Mutating a nanobody against a DUF1579 domain-containing protein

The target was a DUF1579 domain-containing protein from the Bacteroidota/Chlorobiota group.

Target sequence: MKKLVFISLLALSSVSVFSQEHFKELNFLIGKWQGVESGVAGDGIGFRTYEYDLNDHYIFLKNQSSFPISEQKPIGEVHRNVGIFSYNSNTSAIVLREFHVEGFTNVYELDRKLSSSEKLVFITREIENNPGNWKARSTINKISGDEFIETFEIAFDGENYKPFLKNHWHRVR

Starting nanobody, numbered sequentially rather than by an antibody scheme: QVQLVESGGGLVQAEGSLRLSCLVSGDVDPLVNAGWYRQAPGKQREFVARIGLFGGTFYADSVRGRFTISKDNSKKTLYLQMGSLQPEDTAVYYCRLDDGDSYWGQGTQVTVSS

Co-folded model of the target and the binder:
């Protein structure tokens, strides 16, 4: 028992130093979140997790949004997406790939010029399986360690972003 | 101003097929919340199908597997492919667009004979 605890502690220390250096501005996201969604897509409730995996080389995102029955959504809606954050050491880029139940994939890169410790701006470099030339911008505004606001915008012409949805996220124990 | 014009209705025999079209004109974004509704004589208007911005489709249980909604954003056109039609599908079919404001077409009659 003491031998297993010692080995686990050493392994965690080495991996933690590596992940902290490359993903430090994302570390506050780790955990479980409940959100309130609004915007053109309608009003809904979200559940999201962010977890390190594969020896802390990646952060995995799982999301489910539920929209109740409304005039805009007469039978309601459940939307699922999953994502993976990775670090490209060749370019020093943080990349987020998000896979959606509709079959499209947003390949985001963190924009370091627009980002800070309190604001993370992700802009697509590619949207797979989308027939347009659209771009997407996802902005995370950190309010505290337990609260953030997320906005999602679409540039249908590839240039002029319009708001599509907003999520107000609170940490769940 | 936004206008919606349905077409493609008509008389068809049971088990037949029809394709409805809805041409959207005016200053609108790509079809964000677009759908089809229908109203049979003496009944309330009911939901048929909806397609989201990114192509997710949603159907009333009564038409699932028989009807297919689709869109062409470049043509600003919404489609409803109706197969295995039954007399119960007889109704006026309306397209709807919701971009913060709600817009409705004038409807197209579909009549399914036995």
């Amino acid at each position: 028992m003491k031998k297993l605890v010692f080995i686990s502690l050493l392994a965690l220390s080495s991996v933690s130093v590596f992940s902290q250096e490359h993903f430090k501005e994302l570390n506050f996201l780790i955990g479980k979140w409940q959100g309130v969604e609004s915007g053109v897509a309608g009003d809904g409730i979200g559940f999201r997790t962010y977890e390190y995996d594969l020896n802390d080389h990646y952060i995995f995102l799982k999301n489910q949004s539920s929209f109740p029955i409304s005039e805009q959504k007469p039978i309601g809606e459940v939307h699922r997406n999953v994502g993976i954050f990775s670090y490209n050491s060749n370019t020093s880029a943080i990349v987020l790939r998000e896979f959606h139940v509709e079959g499209f994939t947003n390949v985001y890169e963190l924009d370091r010029k627009l980002s800070s410790s309190e604001k993370l701006v992700f802009i697509t470099r590619e949207i797979e399986n989308n027939p347009g030339n659209w771009k997407a911008r996802s902005t995370i505004n950190k309010i505290s360690g337990d609260e953030f606001i997320e906005t999602f915008e679409i540039a249908f012409d590839g240039e002029n972003y319009k708001p599509f949805l907003k999520n107000h996220w609170h940490r769940v124990r | 101003q936004v206008q919606l014009v349905e077409s493609g209705g008509g008389l068809v025999q049971a088990e037949g097929s029809l394709r409805l079209s809805c041409l959207v004109s005016g200053d609108v974004d790509p079809l964000v919340n677009a759908g089809w509704y229908r109203q049979a004589p003496g009944k309330q208007r009911e939901f048929v199908a909806r397609i989201g911005l990114f192509g997710g489709t949603f159907y009333a249980d009564s038409v699932r597997g028989r009807f297919t909604i689709s869109k062409d954003n470049s043509k600003k056109t919404l489609y409803l492919q109706m197969g295995s039609l039954q007399p119960e599908d007889t109704a006026v079919y309306y397209c709807r667009l919701d971009d913060g404001d709600s817009y409705w077409g004038q409807g197209t009659q579909v009549t399914v004979s036995s």

All structures and binding effects described here were computed, and none was measured.

1. The first candidate combined V32A in CDR1 with R96Y in CDR3, and its predicted binding was greatly reduced. In the parent sequence, V32 rested against target V40, and R96 formed a salt bridge with target E71. Alanine offers less nonpolar surface than valine, and tyrosine has no positive charge to pair with a glutamate. Either loss could have mattered, but the candidate could not be placed reliably on the target, so its contacts were unknown. Neither mutation was kept.

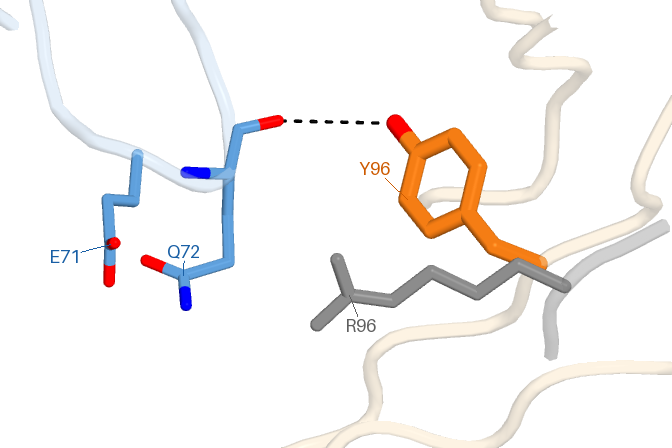
R96Y is shown near target E71 and Q72, with the old side chain in gray, the new one in orange and target residues in blue. Throughout, dashed lines are the polar contacts of just the one model drawn; the text counts only contacts that most of the models share.

2. With F54L and F58L, both in CDR2, the nanobody was predicted to bind far more weakly. Its F54 had lain against a hydrophobic patch made of target F104, W134, F152 and I154, while F58 had covered target I75 and E77. Leucine is hydrophobic too, but it is smaller and lacks a flat ring, so it may have filled one or both sites poorly. No dependable model of the complex emerged, and both phenylalanines were retained.

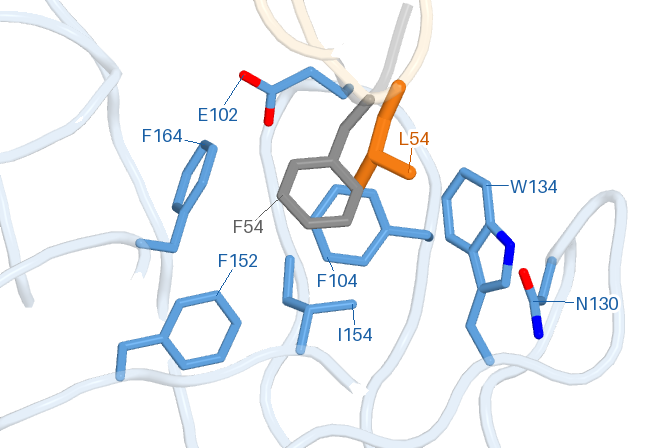
F54L is shown with target residues including F104, W134, F152 and I154.

3. The pairing of R50M in CDR2 with D98N in CDR3 came out far behind in the prediction. The parent's R50 formed a salt bridge with target E77, although it also lay near the like charge of target K73. D98 only grazed target Q72. Methionine would relieve any repulsion from the lysine at the price of the salt bridge, which may have been a poor trade. With two mutations and an uncertain binding position, the cause remained open, and the parent sequence stood.

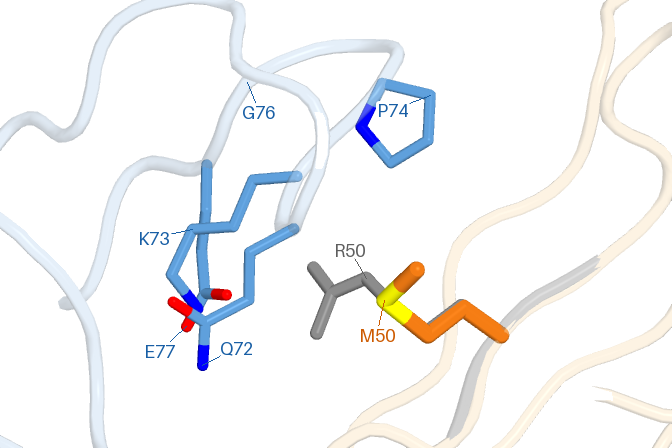
R50M is overlaid on the parent's pose beside target K73, P74 and E77.

4. Two CDR2 mutations, R50P and G56L, were together computed to be highly unfavorable. Proline could not reproduce the salt bridge from R50 to target E77, and its ring can distort a strand. Leucine added nonpolar bulk where G56 had only brushed the acidic target E102. These were possible explanations only, since the prediction did not settle on a bound arrangement. The candidate was discarded.

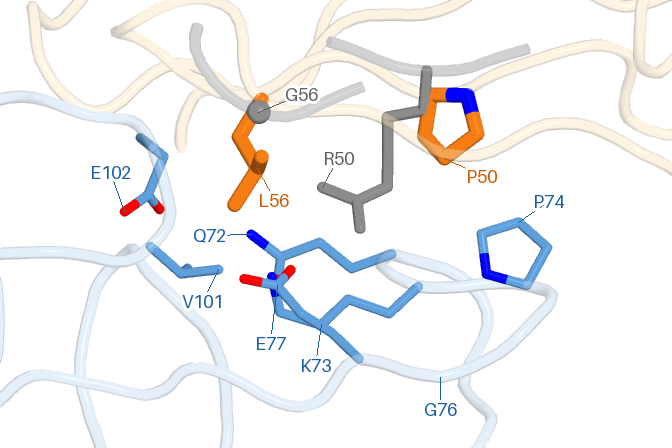
G56L and R50P are overlaid on the parent's pose near target K73, E77, V101 and E102.

5. F58V in CDR2 and R96H in CDR3 were predicted to destabilize the complex severely, and the parent sequence was retained. Valine has much less reach than the F58 ring that had lain across target I75 and E77. Histidine is shorter than arginine and mostly uncharged at neutral pH, making it an unlikely substitute in the salt bridge to target E71. The modelled complex was too uncertain to show which contact had suffered.

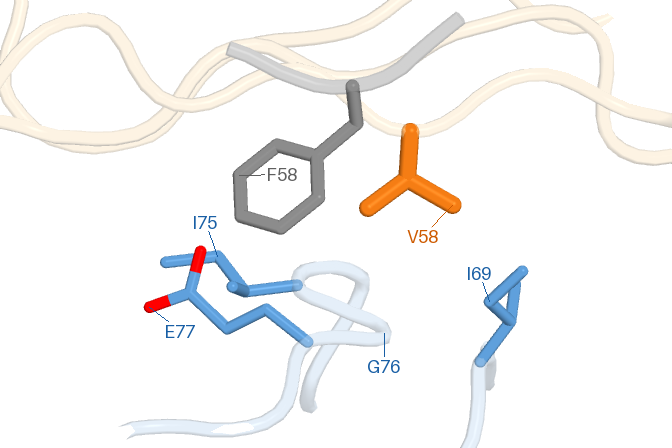
F58V is shown with target I69, I75, G76 and E77.

6. When R50P was combined with Y59V, also in CDR2, predicted binding fell sharply and no trustworthy placement was found. The nanobody's Y59 had made only glancing contact with target I75, so the loss of the salt bridge between R50 and target E77 was the more obvious suspect. However, proline or the loss of the tyrosine might also have disturbed the nanobody's own structure. Neither mutation was carried forward.

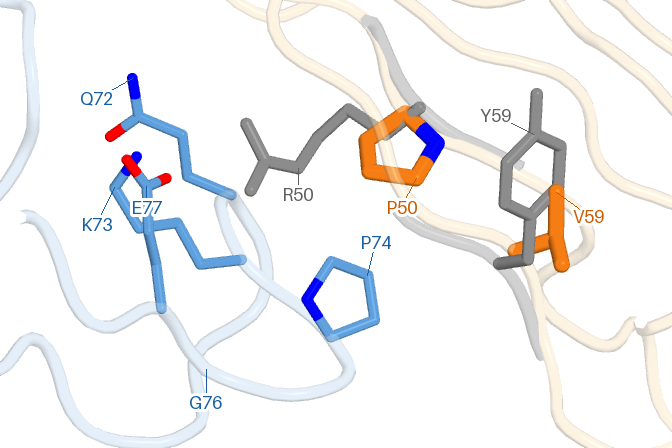
R50P and Y59V are overlaid on the parent's pose, with target K73, P74 and E77 among the residues drawn.

7. A candidate carrying V32I in CDR1 and G56K in CDR2 was predicted to bind more tightly, and it became the parent sequence. Whereas G56 had scarcely reached target E102, K56 donated a hydrogen bond to the backbone of target V78. The nearby F54 also gained contact with target E102. At position 32, the firm contact of valine with target V40 gave way to light contacts of isoleucine with target V40 and F164. The long, positive lysine, well suited to a backbone carbonyl near an acidic residue, was the likelier source of the gain, although the mutations were not tested separately.

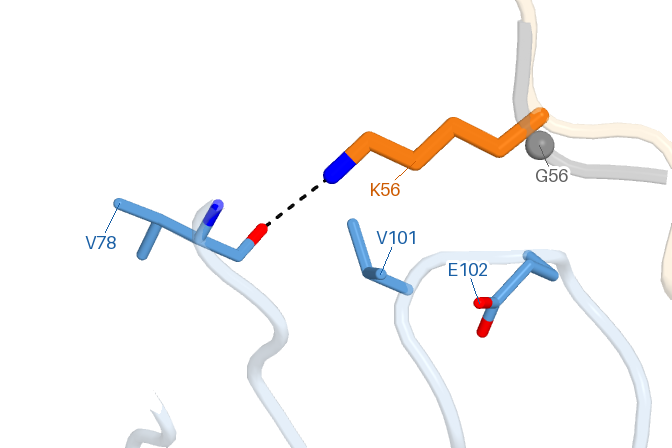
G56K is shown with target V78, V101 and E102.

8. N33K in CDR1, together with F58P in CDR2, came out far behind the new parent in the prediction and was dropped. N33 had formed a hydrogen bond to the backbone of target V40 in the starting design, but by now it only skimmed target V40, Q72 and K73. A lysine here would bring a positive charge close to target K73, while proline at 58 would remove the ring covering target I75 and E77 and constrain the backbone. Without a reliable model of the complex, neither explanation could be confirmed.

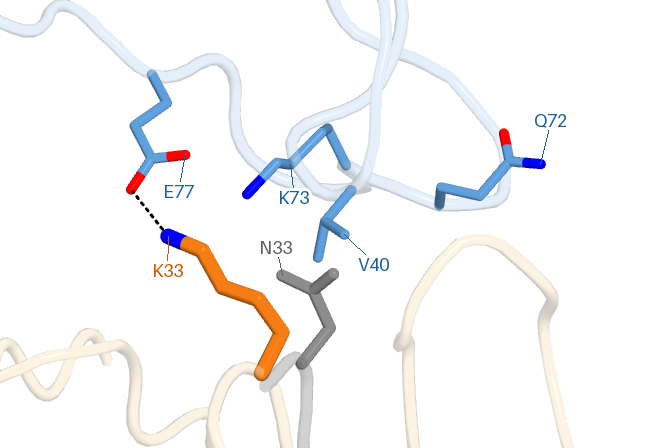
N33K is shown with target V40, Q72, K73 and E77.

9. The single CDR1 mutation N33D improved predicted binding. In place of the asparagine's faint contacts, D33 formed a hydrogen bond with target Q72 and a salt bridge with target K73. Aspartate is almost the same size as asparagine, so the gain most plausibly came from its negative charge. That charge complemented the target lysine, which also lay close to the nanobody's positive R50. D33 entered the parent sequence.

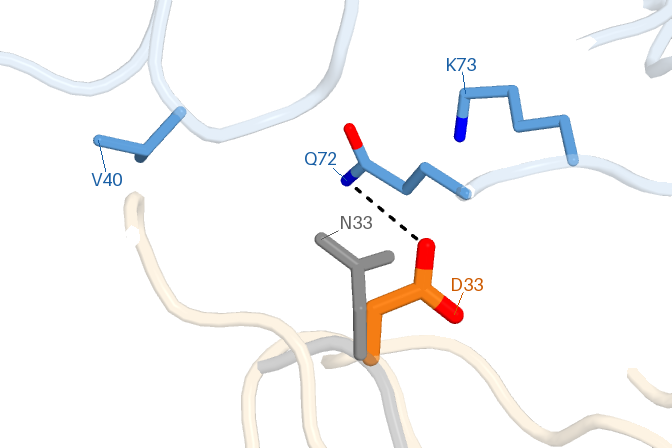
N33D is shown with target V40, Q72 and K73.

10. P30A in CDR1 and K56R in CDR2 were together computed to be favorable, and both were carried forward. R56 preserved the hydrogen bond to the backbone of target V78 and also lay against target V101 and E102, as its broad guanidinium group might allow. A30 kept the proline's contact with target F156 but lost that with target W134. Elsewhere, I32 settled against target F164, and R50 against target K73. The added contacts of R56 offered one explanation, but a more flexible CDR1 without its proline could also have contributed.

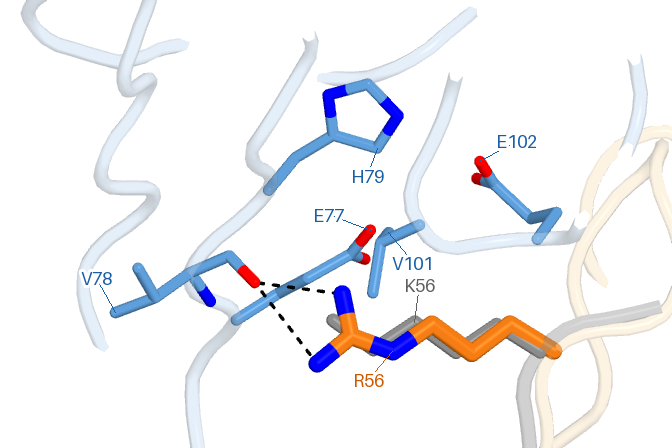
K56R is shown with target residues including V78, V101 and E102.

11. The CDR2 mutations R50L and R56V greatly reduced predicted binding. One arginine had supplied the salt bridge to target E77, and the other the hydrogen bond to the backbone of target V78. Shorter, nonpolar side chains could provide neither, and the pair also removed positive charge facing an acidic part of the target. The candidate had no well-defined bound position, and the cost could not be divided between the mutations. Both arginines stayed.

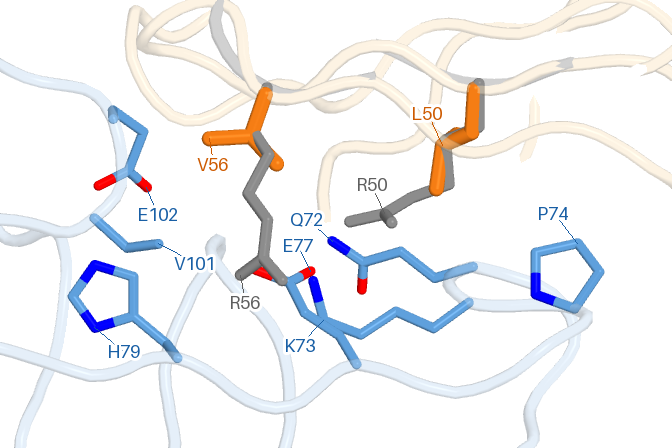
R50L and R56V are overlaid on the parent's pose near target K73, E77, V101 and E102.

12. A candidate with L53F and F54E in CDR2 was predicted to bind much more weakly and was set aside. In the parent, L53 nestled against target W134, F156 and F164, and F54 contacted target E102, F104, P131, W134 and I154. Glutamate at 54 would put a charge into a largely hydrophobic site, next to the like charge of target E102. The larger ring at 53 might also have caused crowding. Both ideas remained inferences because the complex could not be modelled with confidence.

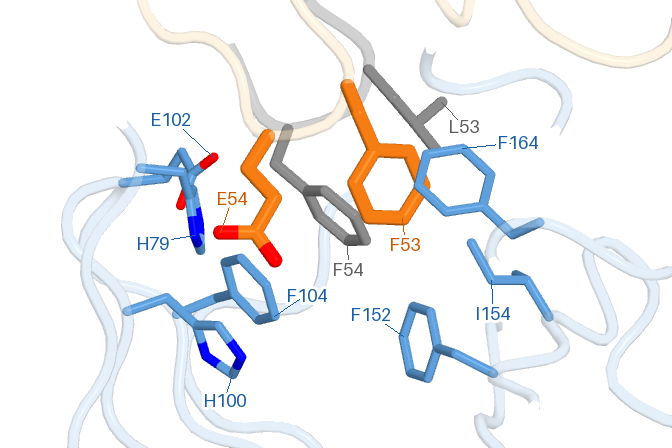
F54E and L53F are overlaid on the parent's pose among target residues including E102, F104, I154 and F164.

13. The conservative pair D29N in CDR1 and R50K in CDR2 came out behind in the prediction. N29 still lay against target F156 and K162, but a hydrogen bond replaced the salt bridge to K162. K50 kept the salt bridge to target E77 and remained near the charge of target K73, yet no longer rested against that lysine. In addition, the nanobody's D33 now lay near the like charge of target E77, and framework Y37 lost contact with target P74. Either mutation could have accounted for the decline, and the parent sequence was kept.

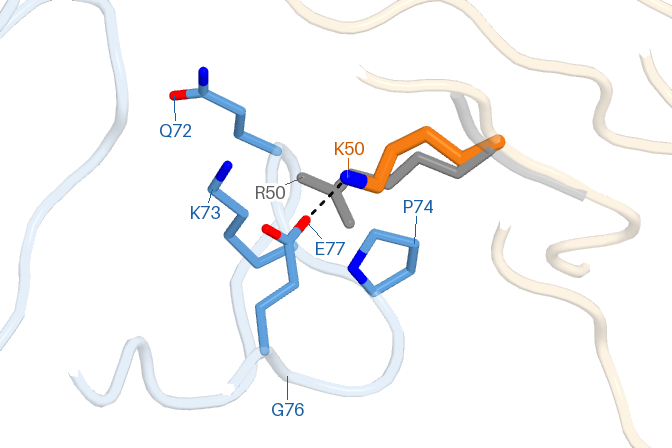
R50K is shown with target residues including K73, P74 and E77.

14. On its own, F54L in CDR2 was predicted to destabilize the complex greatly. Leucine still contacted target E102, F104 and W134, but it lost the phenylalanine's contacts with target P131 and I154. Hydrophobic character alone was apparently insufficient, and the site seemed to need the size and shape of the ring. This result suggested that F54L could by itself have explained the outcome of candidate 2, although the parent had since changed. F54 was retained.

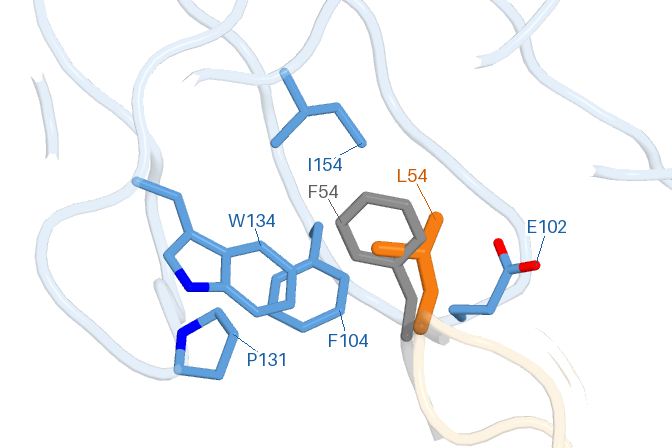
F54L is shown with target E102, F104, P131, W134 and I154.

15. With D99H in CDR3, predicted binding was essentially unchanged. D99 had made only marginal contact with target V40, and H99 made no consistent contact with the target. The position probably lay too far toward the edge of the interface for this change of charge and shape to matter. The mutation was not adopted.

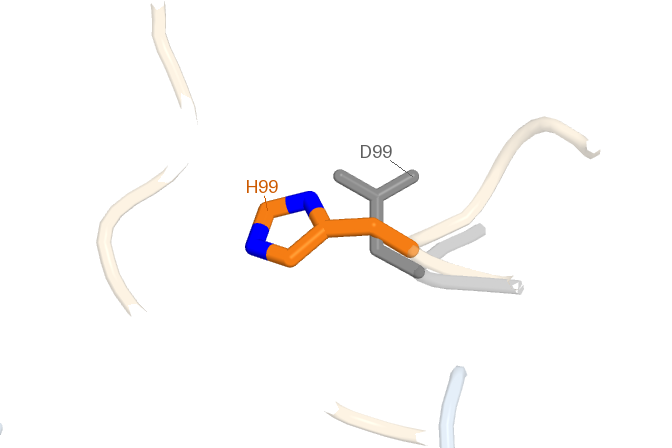
D99H is shown with no target residue close enough to be drawn.

The best design was candidate 10, which differed from the start by P30A, V32I, N33D and G56R. It was predicted to bind far more tightly than the starting nanobody, with a confidently modelled interface.

Final sequence: QVQLVESGGGLVQAEGSLRLSCLVSGDVDALIDAGWYRQAPGKQREFVARIGLFGRTFYADSVRGRFTISKDNSKKTLYLQMGSLQPEDTAVYYCRLDDGDSYWGQGTQVTVSS

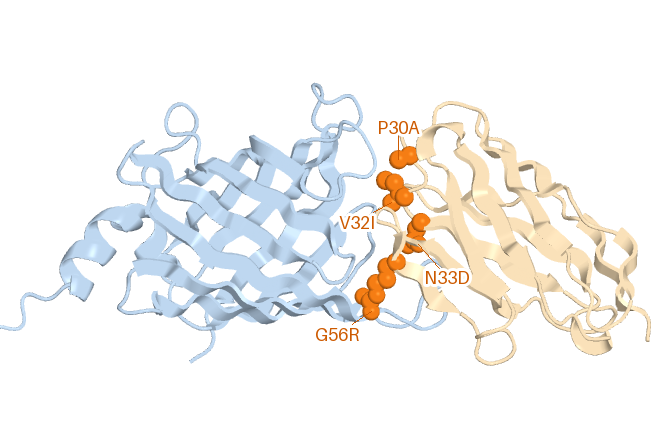
The final complex is shown with the target in pale blue, the nanobody in pale orange and the side chains that differ from the start as orange spheres.

Against this target, the predictions favored a binder that covered the hydrophobic patch and matched the charges around it. The clearest requirements, each supported by a single mutation, were phenylalanine at nanobody position 54, against target F104, P131, W134 and I154, and aspartate at 33, facing target Q72 and K73. Paired mutations also favored a long, positive side chain at 56, with arginine reaching the backbone of target V78 and lying against target V101 and E102. A30, I32 and L53 provided nonpolar cover for target V40, W134, F156 and F164.

The favored design also kept salt bridges from D29 to target K162, R50 to target E77 and R96 to target E71, while aromatic Y37, F47 and F58 covered the target loop at P74 and I75. Y37 and F47 were never varied, and the others were changed only in pairs, so their individual importance was less certain. The predictions argued against shrinking F54 and, more tentatively, against placing a charge there, putting lysine at 33, replacing the F58 ring, or giving up the side chains that formed salt bridges.